Interviewer: The target is a GIY-YIG nuclease family protein from Chromatiales: MAYYIFSITSDKKLTFLDEIVNYREARTATRSLRTDQPADTSDVIKMTFAKSQKEAEKLLTMEREPRPIGEEF

The starting binder is a nanobody: EVQLAESGGGLVEPGGSLRLSCAASGRTDGIAEMGWGRQAPGKQRELVATIYSDGTTEYVDSVKGRFTISRDNAKNTVYLQMNSLKPEDTAVYYCNAVRISSSGLLYSSWGQGTQVTVSS

A model of the two together, with the target as the first chain:
Amino acid sequence: MAYYIFSITSDKKLTFLDEIVNYREARTATRSLRTDQPADTSDVIKMTFAKSQKEAEKLLTMEREPRPIGEEF
Amino acid sequence: EVQLAESGGGLVEPGGSLRLSCAASGRTDGIAEMGWGRQAPGKQRELVATIYSDGTTEYVDSVKGRFTISRDNAKNTVYLQMNSLKPEDTAVYYCNAVRISSSGLLYSSWGQGTQVTVSS
Repeated sequence: MAYYIFSITSDKKLTFLDEIVNYREARTATRSLRTDQPADTSDVIKMTFAKSQKEAEKLLTMEREPRPIGEEF
Repeated sequence: EVQLAESGGGLVEPGGSLRLSCAASGRTDGIAEMGWGRQAPGKQRELVATIYSDGTTEYVDSVKGRFTISRDNAKNTVYLQMNSLKPEDTAVYYCNAVRISSSGLLYSSWGQGTQVTVSS
């Protein structure tokens, strides 16, 4: 089990970025990656907890809409 | 869905103190972190303080030594003790929780906010 970090395009193409076991380290890495994104990007960086990269990819491609106000991590 | 209820905001003079509280309810299983963000007029919201499930805390540099985040382990409640307040701390303060679902997806929830005003 680990945290898998991906970049996701608006047309749902996934790019694997990192695999990190520790939650806090994964959160820090995700925040740093988001800070480094171009200001005009539509790409979204997400982390998820899964047993493998393949499972993380499956989970992220099946993702439904989050709540409308607040931010999805 | 996690529901977050903030309290403790108000008007205080420079150098004063306030204590913010945030109670989490609803879907509270899998909360991995809780914390506080703030948004001043005309600025983007910034994270201020975070407490992780292992008890580790993090702060933005501008509040280190002045603010302390703590958690009541039994109640899904976090506190922000704000000492030595400055006019620059004036903002709406929002409680935040990040939950990991049983499927492994992460969800962030924010409260409605509580106003903190530091003015002479």

Where do they meet?

Designer: Numbering each chain sequentially, without an antibody scheme, the binder's CDR1 and CDR2 loops face a helix carrying target Y23, R24, R27 and R31. CDR3 pairs with the target strand from M47 to F49 and reaches target F73 at the chain's end. All structures and binding effects here are computed; none is measured.

Interviewer: What does D54→R do in CDR2?

Designer: It is predicted to be tolerated, with no real gain, so the starting design remains the running best. The aspartate only grazes target R24, and arginine finds no steady partner, which may explain why reversing the charge matters so little.

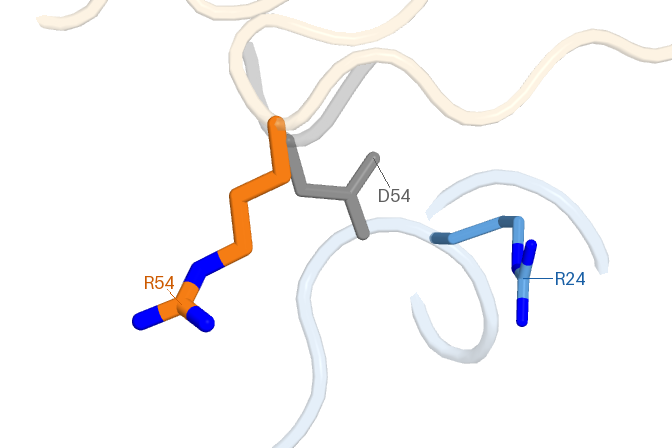
D54→R beside target R24, with the old side chain gray, the new one orange and target residues blue. Dashes in these pictures mark polar contacts in a single prediction; a bond that most other predictions lack is treated as absent in the text.

Interviewer: And Y52→W in CDR2 with L105→N in CDR3?

Designer: Computed binding goes down sharply. Binder Y52 lies against target Y23 and R24 and hydrogen-bonds to R31; the bulkier tryptophan keeps only R24, and the pose shifts. Asparagine gains a hydrogen bond to target R67, where leucine had only glancing contacts elsewhere. Either replacement could be responsible.

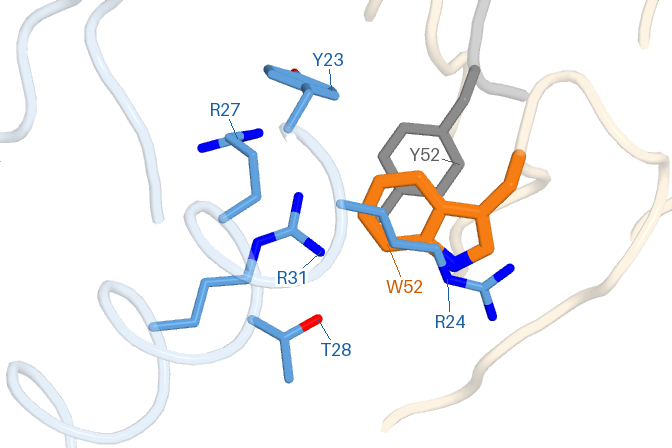
Y52→W among target Y23, R24, R27 and R31.

Interviewer: What about E33→N in CDR1 with E58→D in CDR2?

Designer: That mutant ranks far lower and has no reliable pose. Binder E33 forms salt bridges with target R27 and R31 and a hydrogen bond with Y23, while binder E58 hardly reaches the helix. Removing a charge between arginines is the likelier cause, though it isn't isolated.

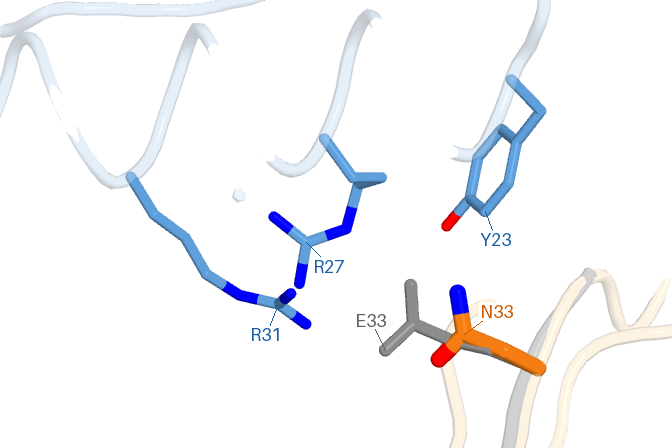
E33→N laid onto the earlier pose, with target Y23, R27 and R31.

Interviewer: How do I100→V and G104→S fare in CDR3?

Designer: Together they are predicted to be very damaging. Valine keeps target Y23 but trades Y3 for F49. Serine retains glycine's backbone hydrogen bonds to target T48 and F49, yet binder V98 and S108 both lose target F73. The loop may be accommodating the replacements at the expense of that packing.

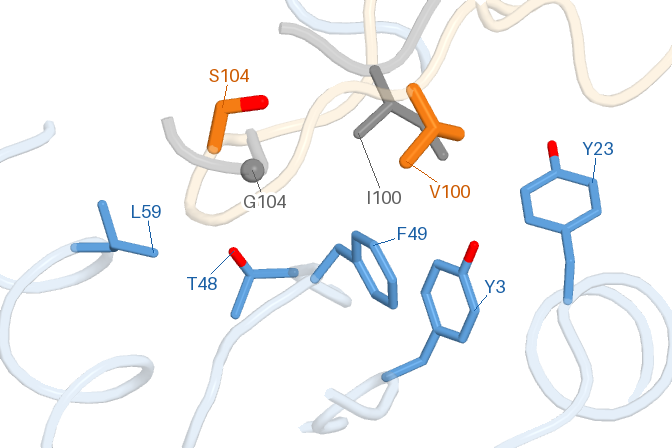
I100→V and G104→S with target Y3, Y23, T48 and F49.

Interviewer: And A32→I in CDR1 with G104→T?

Designer: Computed binding falls steeply, and no dependable pose emerges. Alanine rests on target Y23, and glycine bonds to the target strand. A branched side chain might crowd either spot.

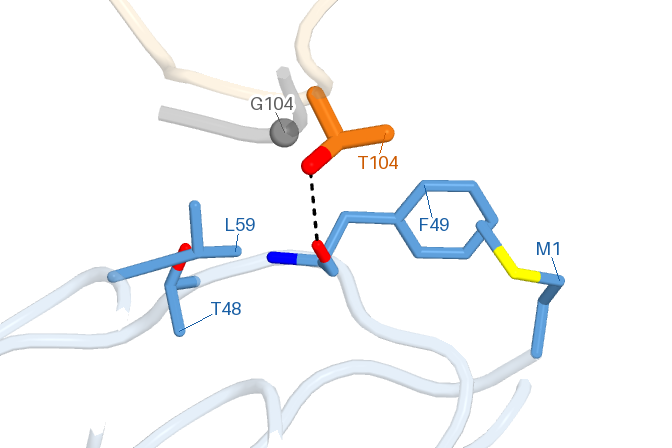
G104→T near target T48, F49 and L59.

Interviewer: What happens with A32→L plus S108→E in CDR3?

Designer: This mutant ranks higher and becomes the running best. Leucine still lies on target Y23. Position 108 exchanges packing on target F73 for a salt bridge to R31, a plausible fit for this positively charged helix. The pose also shifts, giving binder E33, T50 and Y52 new contacts with target R27, so neither replacement earns sole credit.

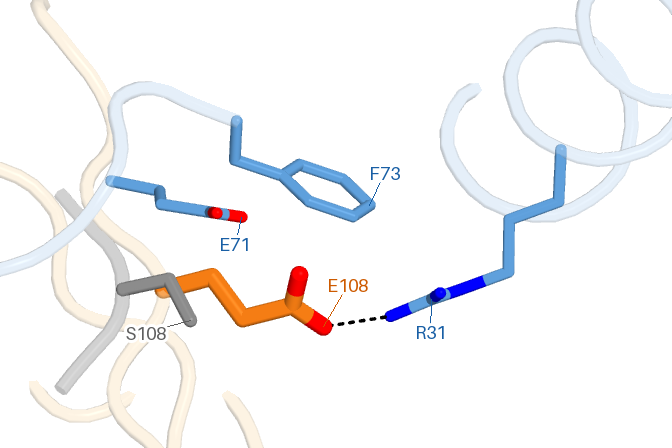
S108→E with target R31, E71 and F73.

Interviewer: From there, what about E58→D with I100→V?

Designer: Computed binding goes up, and both are carried forward. In the shifted pose, binder E58 bridges target R24 and R27; the shorter aspartate keeps only R24. Valine sits on target F49 as isoleucine does, and binder Y107 gains packing and a hydrogen bond with target R67, which may help. Both replacements appear in earlier losing pairs, suggesting that their partners or the earlier pose account for those losses.

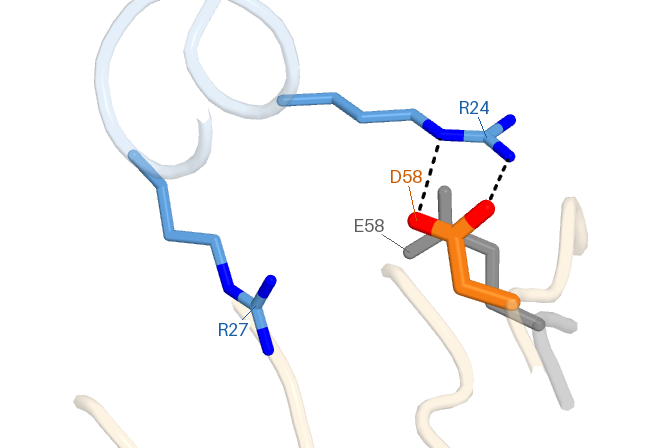
E58→D beside target R24 and R27.

Interviewer: How about Y52→T with E108→D?

Designer: It ranks lower than the running best. Threonine still meets target Y23 and R24 but loses tyrosine's packing and hydrogen bond with R27. Aspartate keeps the backbone bond to target E71 but loses the R31 salt bridge. Both side chains may simply be too short.

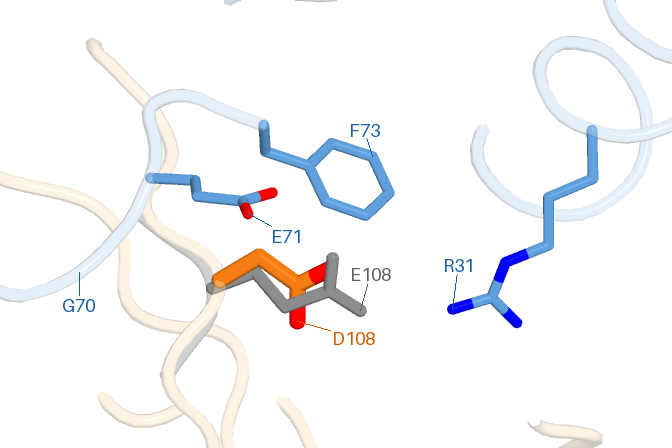
E108→D with target R31, E71 and F73.

Interviewer: And T50→A in CDR2 with L106→I in CDR3?

Designer: The pair is predicted to be damaging. Alanine lacks threonine's hydroxyl, and the hydrogen bond to target R27 disappears. Isoleucine holds on to target Y3, M47 and T48 but gives up leucine's packing and backbone bond with F73. Either loss could matter.

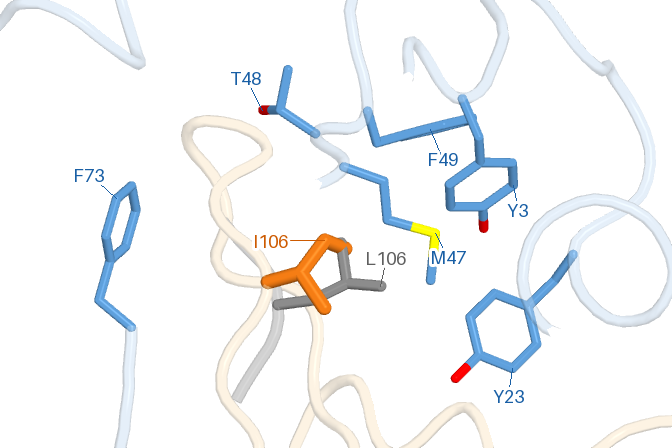
L106→I among target Y3, M47, T48 and F73.

Interviewer: What do L106→H and Y107→L do?

Designer: They send computed binding far down, leaving no trustworthy pose. In the running best, binder L106 nestles between the target strand and F73, while binder Y107 lies along target R67, E71 and E72. A polar ring at the first position and a lost ring at the second presumably disturb that packing.

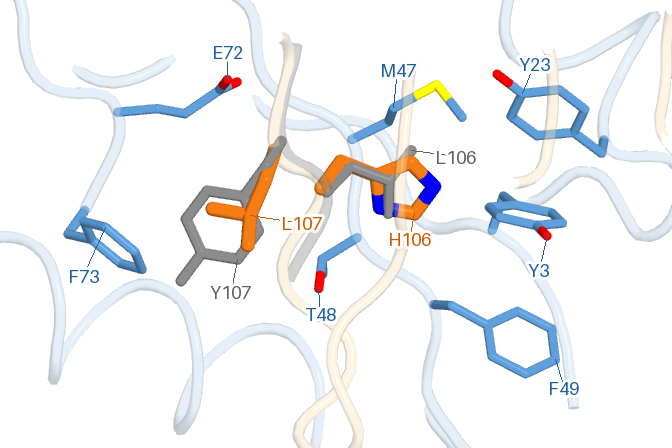
L106→H and Y107→L with target Y3, M47, E72 and F73.

Interviewer: What about T56→Q in CDR2 with S109→I in CDR3?

Designer: Computed binding is essentially unchanged, and neither is kept. Glutamine hydrogen-bonds to target R24 as threonine does and adds packing, but binder T57 loses its backbone bond to that arginine. Isoleucine merely brushes target G70, where serine has no steady contact.

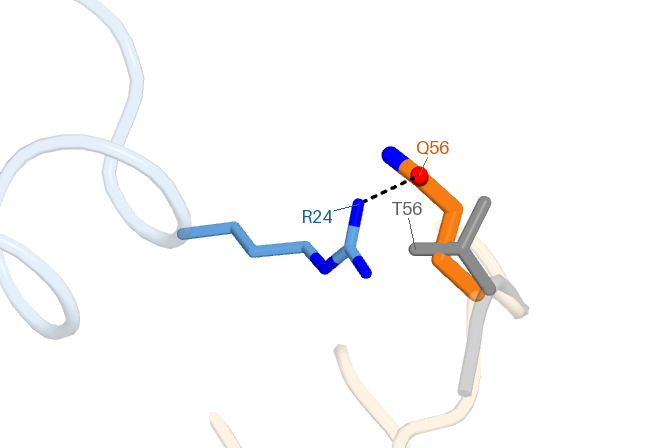
T56→Q beside target R24.

Interviewer: And V98→S alone, in CDR3?

Designer: That ranks far lower. Valine presses against target F73, which the small, polar serine scarcely reaches. Polar contacts around target R27 and R31 also rearrange. The position appears to need a hydrophobic side chain against the aromatic ring.

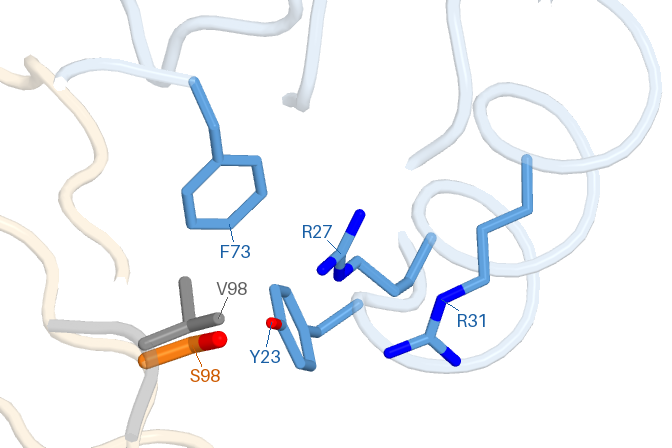
V98→S with target Y23, R27, R31 and F73.

Interviewer: How does V98→I compare?

Designer: It is predicted to be advantageous and joins the running best. Isoleucine keeps the contact with target F73, and its extra carbon probably fills the space more fully, consistent with the serine result. Binder E1 also settles against target E71, though like charges are an unlikely source of the gain.

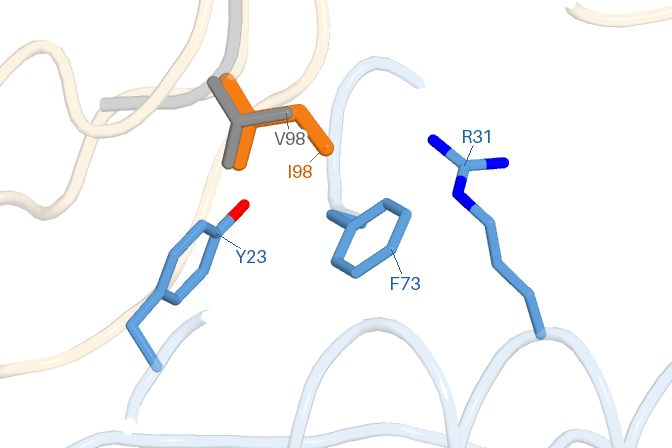
V98→I with target Y23, R31 and F73.

Interviewer: What does G104→A do?

Designer: Computed binding drops a long way. Alanine keeps the backbone pairing with target F49 and packs against it, but the bond to target T48 is lost. Since the serine and threonine mutants also lose, I infer that the loop needs glycine's small size or backbone freedom here.

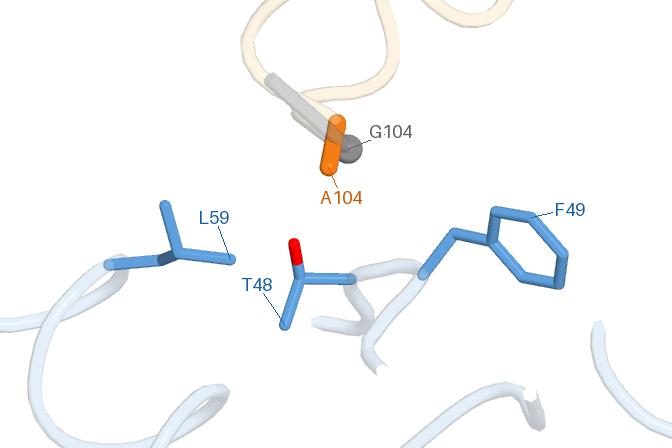
G104→A near target T48, F49 and L59.

Interviewer: And L32→Y with S103→T in CDR3?

Designer: This mutant ranks much lower. Tyrosine still rests on target Y23, and threonine, like serine, only skims target F49 and L59, so the direct contacts don't explain it. Elsewhere, binder T50 loses target R27 and binder L106 loses target Y3, perhaps because of the added bulk.

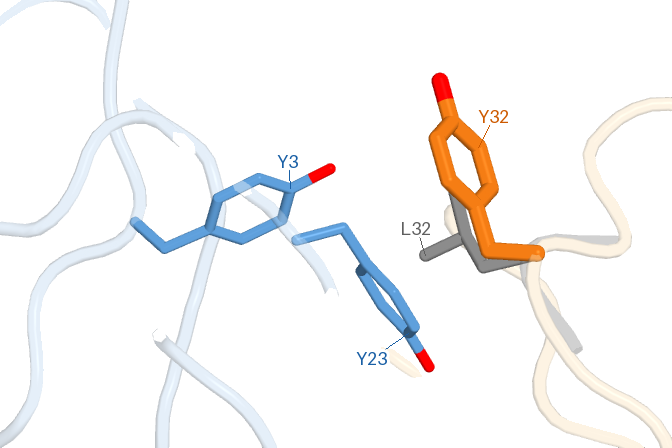
L32→Y beside target Y3 and Y23.

Interviewer: What about Y107→P with E108→Q?

Designer: They are predicted to be severely damaging, with no credible pose. Proline removes the ring lying along target R67, E71 and E72 and constrains the backbone; glutamine removes the charge paired with target R31. Their effects can't be separated.

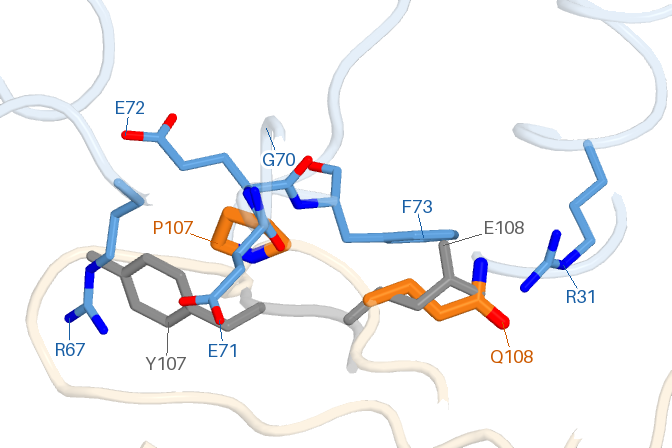
Y107→P and E108→Q laid onto the earlier pose, with target R31, R67, E71 and F73.

Interviewer: Which design is best overall?

Designer: The one carrying A32→L, E58→D, V98→I, I100→V and S108→E. It ranks far higher than the start, with a confidently predicted interface: EVQLAESGGGLVEPGGSLRLSCAASGRTDGILEMGWGRQAPGKQRELVATIYSDGTTDYVDSVKGRFTISRDNAKNTVYLQMNSLKPEDTAVYYCNAIRVSSSGLLYESWGQGTQVTVSS

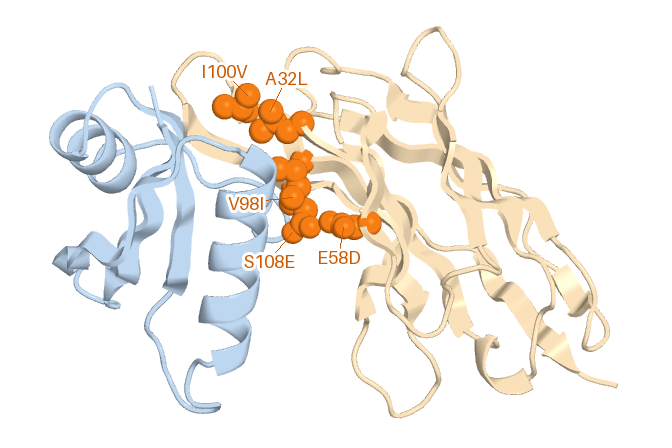
The final complex, with the target pale blue, the binder pale orange and side chains that differ from the start as orange spheres.

Interviewer: So what does this target want from a binder?

Designer: The predictions favor acidic side chains facing its helix: binder D58 at target R24, binder E33 at target R27 and binder E108 at target R31. Around them, binder T50 supplies a hydrogen bond, and binder L32 and Y52 cover target Y23.

In CDR3, they favor glycine at 104 against the target strand, hydrophobic isoleucine at 98 and leucine at 106 against target F73, and tyrosine at 107 along the target's tail. The evidence is clearest for 98 and 104, where single replacements isolate the effect. Binder positions 54, 56 and 109 look more forgiving.

The predictions argue against adding a side chain at 104 or putting a small polar one at 98. Less certainly, because those replacements come in pairs, they disfavor neutralizing 33 or 108, shortening 108, or placing a bulky ring at 32.